Antibody substitutions against an Actinomycetes transcriptional regulator

The target is a transcriptional regulator from Actinomycetes: MAGKLLYRDIVPYETPSSLSALHGPASGVLELPITVHWGPSRRFDLSDTGQRRMAYRALVREGTPEVQEALLNETLLRAEWAELILPERCRALWEERFPELAA

The starting antibody Fv, with each chain numbered sequentially: VH: EVQLVESGGGLVQPGGSLRLSCAASGFTSDDASFHWVRQAPGKGLEWVAGIFTLLGRTYYADSVKGRFTISADTSKNTAYLQMNSLRAEDTAVYYCARSENSDSIIFEYWGQGTLVTVSS VL: DIQMTQSPSSLSASVGDRVTITCRASQFIDDEFFAWYQQKPGKAPKLLIYGASNLQSGVPSRFSGSGSGTDFTLTISSLQPEDFATYYCQQGSSRPYTFGQGTKVEIK

Predicted structure:
């Protein structure tokens, strides 16, 4: 895919106000807004590692601060952070603002 | 034009070391990754190691962790795989692979491969 | 680790046949990071399909991919002589990144 310009290459990434503001569910089924995920299913089972990571990746890459704070859980995000596949610039922005994620 | 050229393969005894190089050209993004994928004779493909050059993060398959070290010299657009404590099961063709889009962990570009043979 | 299991491991087919290869992941995977590769003897793999269903530039339109979650399919609508090769699926959703064991497509 040489030369393709992806949507996220031209839209800046956003972060929550703080990690402690992340009050999303720690378990159960998470439903993502259409603004964050366009797939045929927007419901993700947080007990399934693959589904959880897919939902978290979408929220981190595409979410507004308000959506991130409502749907991401601080404990789960800290536990998952190292394993999330993210654009390097997105990861860099979050780790700059929240150095505890890099630790 | 994008090109990846591997070098450094050869015959080595168990316990020995080799250093592989992957010279890349035609890439313009510093937000990318280099990966090594190996294929034992007559076998399938196995991801071995990756480096994401923007932040310098490295990752390894468990089978090589502690023995292999991936690195990059961005000024030369070159990745390296230092292979220590080599074992017979490390015998394989080693491919360098890369994606120009760093937010996708797929291998769009491949080198021709370099053969590593570990035999007493 | 996510195990990727291809079916069948090999098949024999004639030019013009419709060929279907499946790949099953041992866990849910993000299809954005799912790919199919073609490999001919003595050559490096070549990317065919990325993001489960997107055709790589320069790949003939007889190749197509579909699937999500744990089940993925590669289809060749009308097999050509140059399509006899080994095909691999791959997930990049979770480290270590893993490939299927391969499906060898041979002339009947």
């Amino acid at each position: 895919m040489a030369g393709k310009l992806l949507y996220r290459d031209i839209v800046p990434y956003e972060t929550p106000s703080s990690l402690s503001a992340l009050h999303g569910p720690a378990s159960g089924v998470l439903e993502l807004p259409i603004t964050v995920h366009w797939g045929p299913s927007r419901r993700f089972d947080l007990s399934d590692t693959g589904q959880r990571r897919m939902a978290y990746r979408a929220l981190v890459r595409e979410g507004t601060p308000e959506v991130q704070e409502a749907l991401l859980n601080e404990t789960l995000l800290r536990a998952e952070w190292a394993e999330l596949i993210l654009p390097e610039r997105c990861r860099a922005l979050w780790e700059e603002r929240f150095p505890e994620l890099a630790a | 034009e994008v090109q990846l050229v591997e070098s450094g393969g050869g015959l080595v005894q168990p316990g020995g070391s080799l250093r592989l190089s992957c010279a890349a050209s035609g890439f313009t993004s510093d937000d990318a990754s280099f990966h090594w994928v190996r294929q034992a004779p007559g076998k399938g493909l196995e991801w071995v190691a990756g480096i994401f050059t923007l932040l310098g993060r490295t990752y390894y398959a468990d089978s090589v962790k502690g023995r292999f070290t991936i690195s990059a010299d961005t000024s030369k657009n070159t990745a390296y795989l230092q292979m220590n404590s080599l074992r017979a099961e490390d015998t394989a063709v080693y491919y360098c692979a890369r994606s120009e889009n760093s937010d996708s962990i797929i291998f769009e570009y491949w080198g021709q491969g370099t053969l590593v043979t570990v035999s007493s | 680790d996510i195990q990727m299991t291809q079916s069948p491991s090999s098949l024999s087919a004639s030019v013009g046949d419709r060929v279907t290869i499946t790949c099953r992941a041992s866990q849910f995977i993000d299809d954005e990071f799912f790919a199919w590769y073609q490999q001919k003897p003595g050559k490096a793999p070549k990317l065919l399909i990325y993001g489960a269903s997107n055709l790589q530039s320069g790949v003939p339109s007889r190749f197509s991919g579909s699937g999500s979650g744990t089940d993925f399919t590669l289809t060749i609508s009308s097999l050509q002589p140059e399509d006899f090769a080994t095909y691999y699926c791959q997930q990049g959703s979770s480290r270590p990144y893993t490939f299927g064991q391969g499906t060898k497509v041979e002339i009947k």

All structures and binding outcomes here come from computational prediction, not measurement.

What happens on changing heavy tyrosine 109 to arginine and light serine 93 to isoleucine, when Tyr109 has no lasting target contact and Ser93 only grazes target Ile85? The modelled interface deteriorates sharply, so the starting antibody remains the working design. The mutant cannot be placed reliably on the target, and neither substitution can be blamed alone.

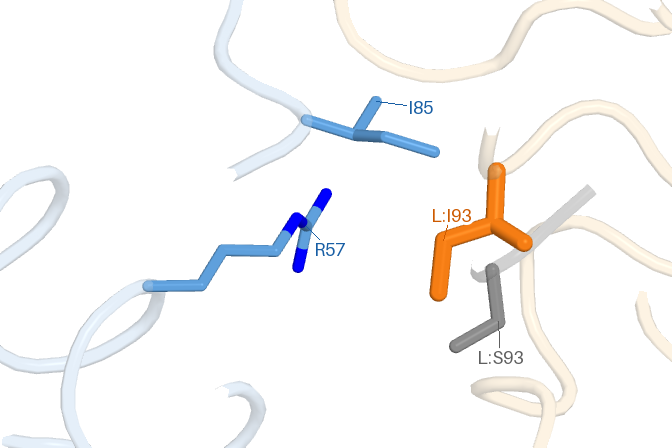
Light serine 93 to isoleucine near target Arg57 and Ile85, with the old side chain gray, the new one orange and target residues blue. Each close-up shows one of several predicted models, with close polar atoms joined by dashes; a bond that most other predictions lack is treated as absent in the text.

Heavy Asp31 lies against target Arg89 and forms a salt bridge with it, so what comes of changing aspartate 31 to tyrosine? Predicted binding is about the same, and the substitution is dropped. The ring still rests on Arg89, but the salt bridges from this position and heavy Asp30 disappear, suggesting that neither is essential.

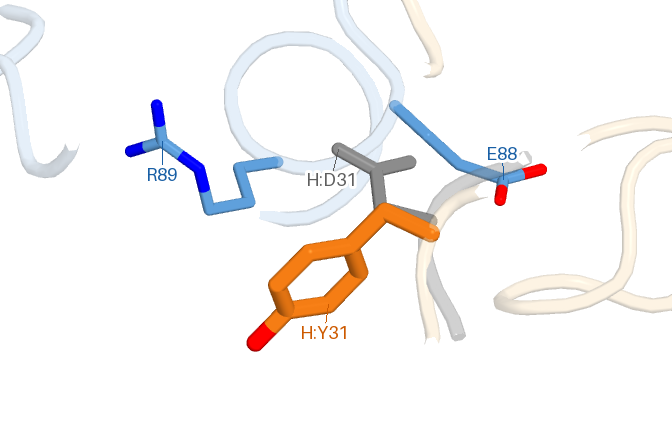
Heavy aspartate 31 to tyrosine, with target Glu88 and Arg89.

What about heavy glutamate 100 to glutamine with heavy tyrosine 109 to proline, where neither original residue consistently meets the target? The pair is predicted to diminish binding and is discarded. Neither new residue engages the target, and heavy Asp31 loses its salt bridge to target Arg89. An indirect effect on the third heavy loop's shape is possible.

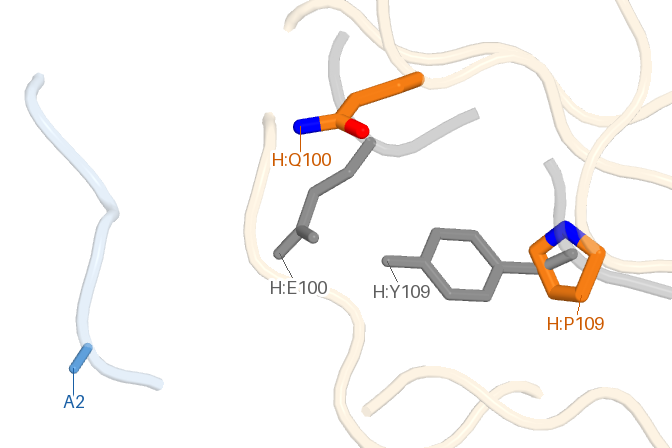
Heavy glutamate 100 to glutamine and tyrosine 109 to proline, with target Ala2.

Heavy Arg57 pairs with target Glu95 but also lies against the similarly charged target Arg91, so how does arginine 57 to aspartate fare? The mutant is predicted to bind far more weakly, and arginine stays. No dependable bound arrangement emerges. Trading attraction to Glu95 for repulsion probably costs more than any relief near Arg91 returns.

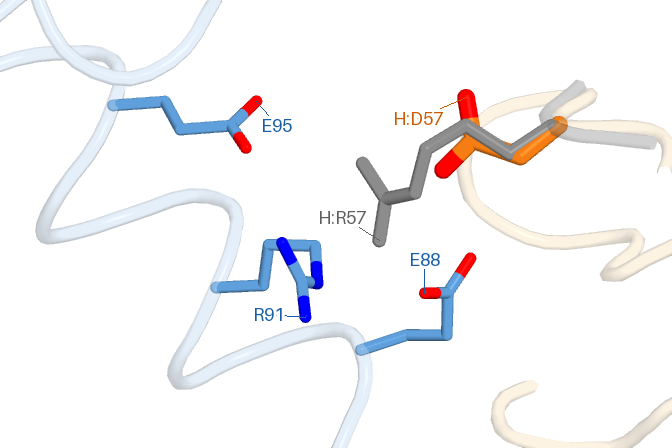
Heavy arginine 57 to aspartate, overlaid on the earlier design's pose, with target Glu88, Arg91 and Glu95.

Light Gly92 just brushes target Ile85, so what does glycine 92 to valine do? It is predicted to boost binding and joins the working design. Valine hardly reaches Ile85 either, but the antibody repositions. Heavy Ser102 gains a hydrogen bond between its backbone and that of target Glu88, and heavy Asp103 bonds to target Tyr13 and the Glu88 backbone. Heavy Asp30 and Asp31 lose their salt bridges to target Arg89. The benefit seems to come from this new seating.

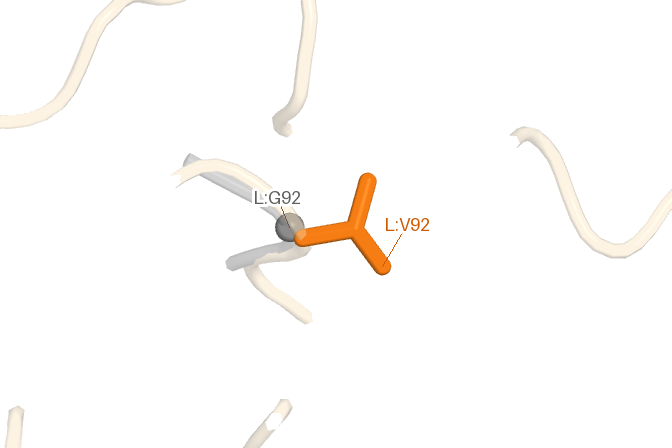
Light glycine 92 to valine, with no target residue near enough to draw.

What follows from heavy leucine 54 to valine plus light serine 93 to tyrosine, given that Leu54 rests on target Glu88 and Arg89 while Ser93 skims target Arg57 and Ile85? Predicted binding is much weaker, and neither is kept. Val54 reaches only Glu88, while Tyr93 meets target Arg57 and hydrogen bonds to the backbone of target Gly50. The antibody shifts, and heavy Asp103 loses its bonds to the target backbone. That loss may explain the decline, though either substitution could cause it.

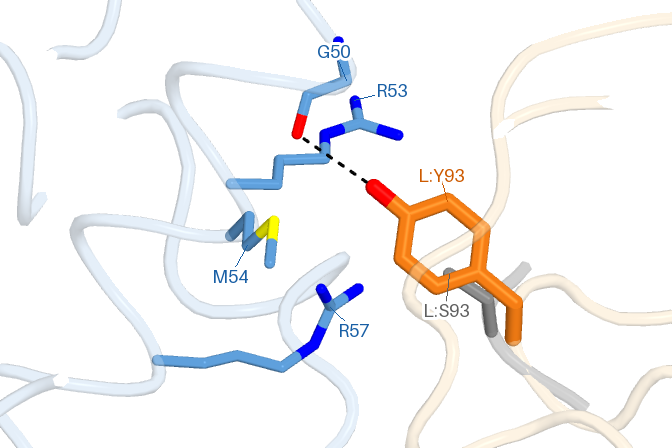
Light serine 93 to tyrosine, with target Gly50, Arg53, Met54 and Arg57.

Heavy Asp103 touches target Pro87 and Arg89 and hydrogen bonds to target Tyr13 and the backbone of Glu88 and Arg89, so what does aspartate 103 to asparagine bring? The modelled interface deteriorates, and aspartate stays. Asparagine picks up target Asp9 but gives up the Tyr13 and Glu88 bonds. A carboxylate, with both oxygens accepting hydrogen bonds, likely suits this site better than an amide.

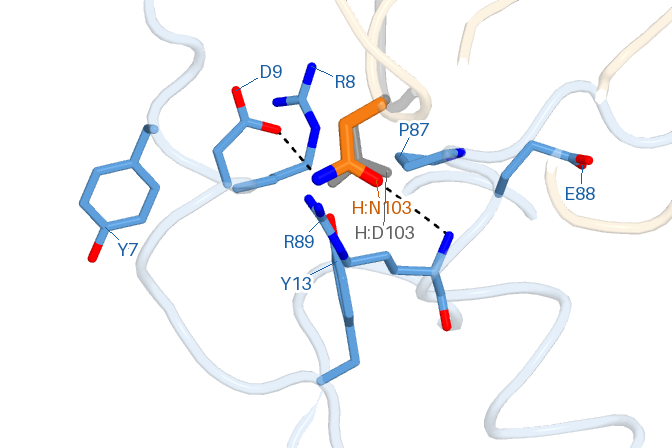
Heavy aspartate 103 to asparagine, with target residues including Asp9, Tyr13, Pro87, Glu88 and Arg89.

How does heavy leucine 54 to tyrosine fare, where leucine lies against target Glu88 and Arg89? Predicted binding holds level, and leucine is retained. Tyrosine keeps both contacts and adds target Ala92, but heavy Asp103 loses its bonds to target Tyr13 and Glu88. The gain and losses may cancel.

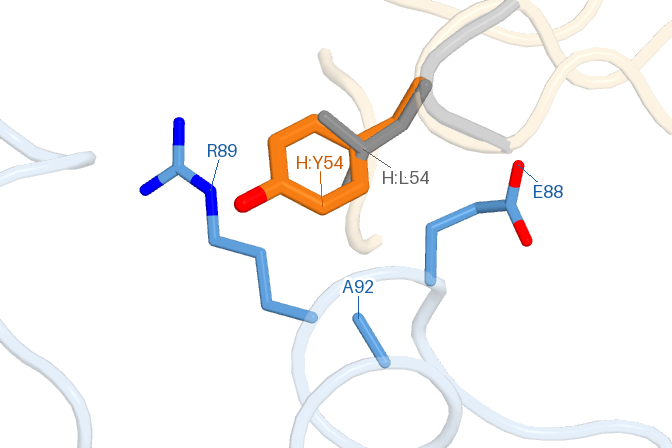
Heavy leucine 54 to tyrosine, with target Glu88, Arg89 and Ala92.

What of heavy aspartate 30 to threonine with heavy serine 102 to proline, now that Asp30 lacks a stable partner and Ser102 bonds to the backbone of target Glu88? The modelled interface is about as good as before, and the pair is set aside. Thr30 also stays unengaged, and heavy Arg57 slips off target Arg91. Pro102 preserves the backbone bond, presumably through its carbonyl oxygen, which proline retains.

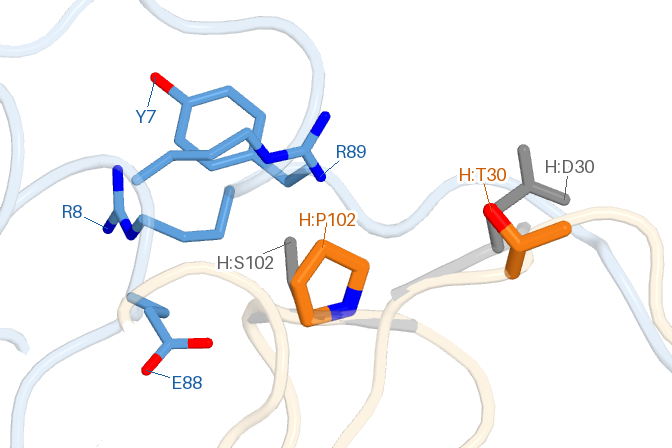
Heavy serine 102 to proline and aspartate 30 to threonine, with target Tyr7, Arg8, Glu88 and Arg89.

What if heavy serine 102 to proline instead accompanies light tyrosine 97 to phenylalanine, where Tyr97 only grazes target Ile85? This mutant is predicted to bind more tightly and becomes the working design. Phe97 settles against Ile85, and Pro102 adds contact with target Arg89 while keeping its backbone bond. As the antibody shifts, heavy Leu54 and light Ser93 gain backbone hydrogen bonds to target Glu88 and Arg57, respectively, though heavy Phe52 and Arg57 lose some packing. Removing a hydroxyl may suit nonpolar Ile85, and proline may stiffen its loop, but neither substitution is tested alone.

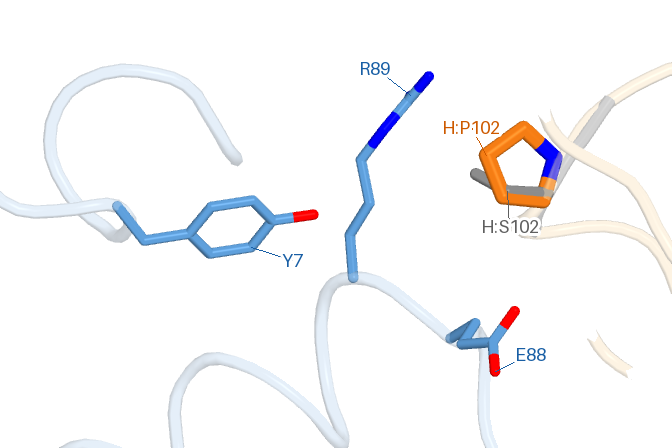
Heavy serine 102 to proline, with target Tyr7, Glu88 and Arg89.

Heavy Ile105 sits against target Ile85, so what results from isoleucine 105 to glycine? It is predicted to diminish binding greatly and is rejected. The Ile85 contact vanishes, the antibody moves, and hydrogen bonds break between heavy Pro102 and target Glu88 and between heavy Asp103 and target Tyr13. Despite new contacts elsewhere, the interface appears to need this hydrophobic anchor.

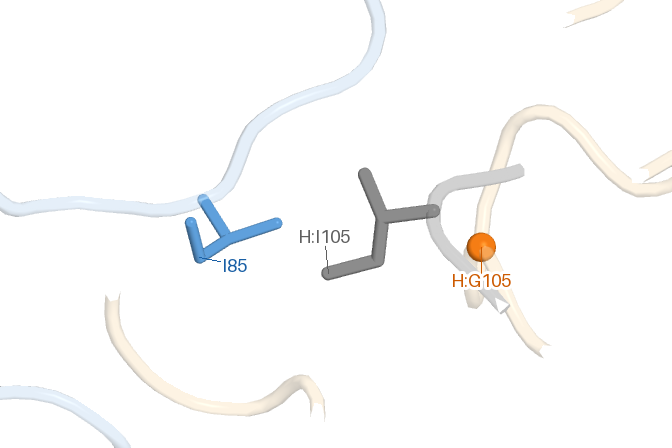
Heavy isoleucine 105 to glycine, with target Ile85.

Light Phe33 leans on target Arg57, so what does phenylalanine 33 to leucine do? The modelled interface improves, and leucine is carried forward. It touches both target Arg57 and Ile85, while light Glu32 gains a salt bridge to that arginine and light Ser93 loses its bond to it. The smaller, branched side chain probably fits this space better than a flat ring.

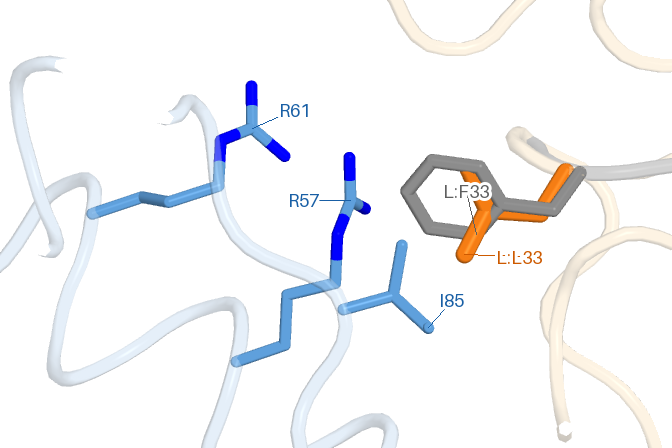
Light phenylalanine 33 to leucine, with target Arg57, Arg61 and Ile85.

What about heavy leucine 55 to valine, when Leu55 contacts target Glu88, Arg91 and Ala92 and bonds to Glu88 through its backbone? Predicted binding scarcely changes, and leucine stays. Valine only brushes Glu88 and Ala92, and heavy Leu54 loses its backbone bond. However, heavy Phe52 returns to Glu88 and heavy Arg57 forms a salt bridge with it, which may compensate.

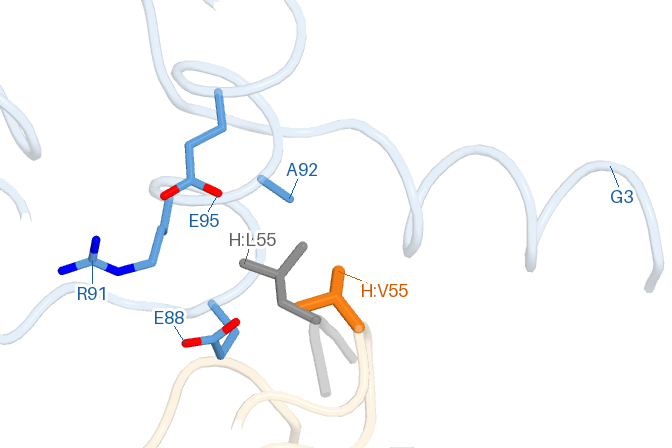
Heavy leucine 55 to valine, with target residues including Glu88, Arg91, Ala92 and Glu95.

How do heavy arginine 57 to methionine and light aspartate 30 to isoleucine fare together, when the arginine pairs with target Glu95 and the aspartate pairs with target Arg57 and touches target Met54? The mutant is predicted to bind far more weakly and is discarded. Its position on the target is uncertain. Removing a salt bridge from each chain is a plausible cause, but their shares cannot be separated.

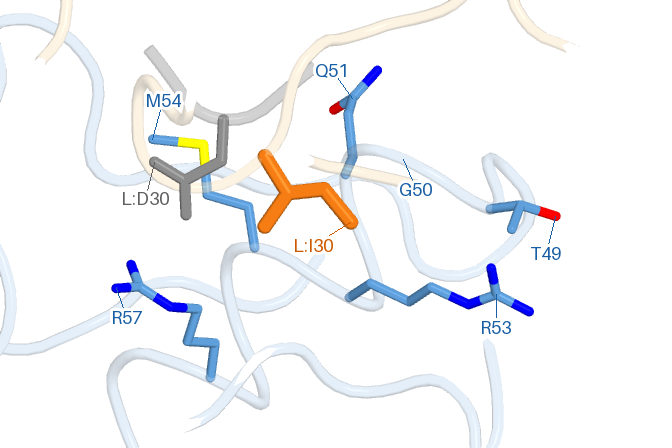
Light aspartate 30 to isoleucine, overlaid on the earlier design's pose, with target residues including Arg53, Met54 and Arg57.

With heavy Asp31 no longer holding any target residue, what does aspartate 31 to tyrosine do now? Predicted binding is again essentially unchanged, so aspartate remains. Tyrosine lies against target Tyr7, Arg8 and Arg89 and hydrogen bonds to Arg89, while heavy Asp30 pairs with Arg8. Heavy Pro102 loses its hold on target Glu88 and Arg89, apparently offsetting these gains.

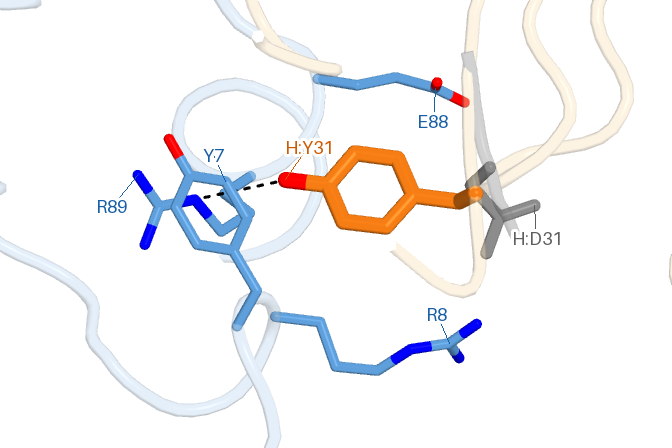
Heavy aspartate 31 to tyrosine, with target Tyr7, Arg8, Glu88 and Arg89.

Heavy Gly56 skims target Glu88, so what comes of glycine 56 to arginine? The modelled interface is neither better nor worse, and glycine is kept. Heavy Phe52 regains contact with Glu88, but the arginine hardly reaches it, suggesting that a nearby opposite charge adds little without a salt bridge.

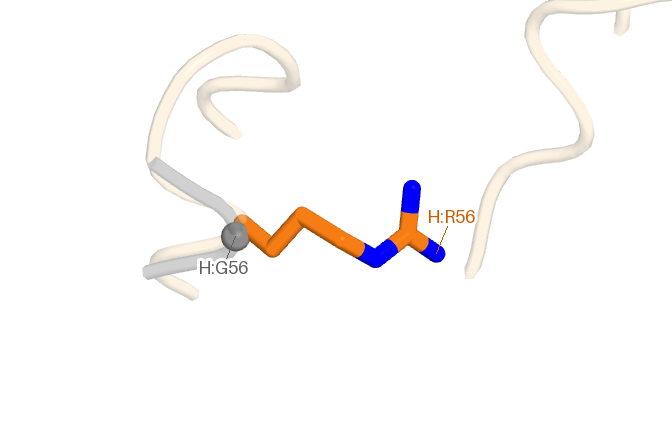
Heavy glycine 56 to arginine, with no target residue near enough to draw.

The best design combines heavy serine 102 to proline with light phenylalanine 33 to leucine, light glycine 92 to valine and light tyrosine 97 to phenylalanine. Its interface is modelled with confidence, and it is predicted to bind far more tightly than the starting antibody.

Its sequence is: VH: EVQLVESGGGLVQPGGSLRLSCAASGFTSDDASFHWVRQAPGKGLEWVAGIFTLLGRTYYADSVKGRFTISADTSKNTAYLQMNSLRAEDTAVYYCARSENPDSIIFEYWGQGTLVTVSS VL: DIQMTQSPSSLSASVGDRVTITCRASQFIDDELFAWYQQKPGKAPKLLIYGASNLQSGVPSRFSGSGSGTDFTLTISSLQPEDFATYYCQQVSSRPFTFGQGTKVEIK

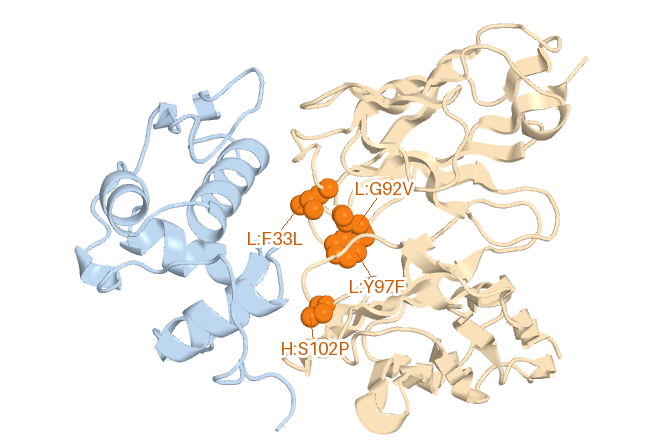
The whole final complex, with the target pale blue, the binder pale orange and side chains that differ from the start as orange spheres.

The predictions favor nonpolar side chains around target Ile85, supplied by heavy Ile105 and light Leu33 and Phe97, with light Val92 apparently helping to seat the antibody. They also favor hydrogen bonds around target Glu88 and Arg89, from an aspartate at heavy 103 and the backbones of heavy Leu54, Leu55 and Pro102. Complementary charges complete the modelled interface: heavy Arg57 faces target Glu95, light Asp30 and Glu32 face target Arg57, and Glu32 also reaches target Arg61.

The predictions disfavor stripping the side chain from heavy 105, making heavy 103 an amide or reversing the charge at heavy 57. Bulk at light 93, loss of the acid at light 30 and replacement of heavy Tyr109 deserve caution, though each appears only in paired substitutions. The larger side chains tried at heavy 31, 54 and 56 bring no predicted gain.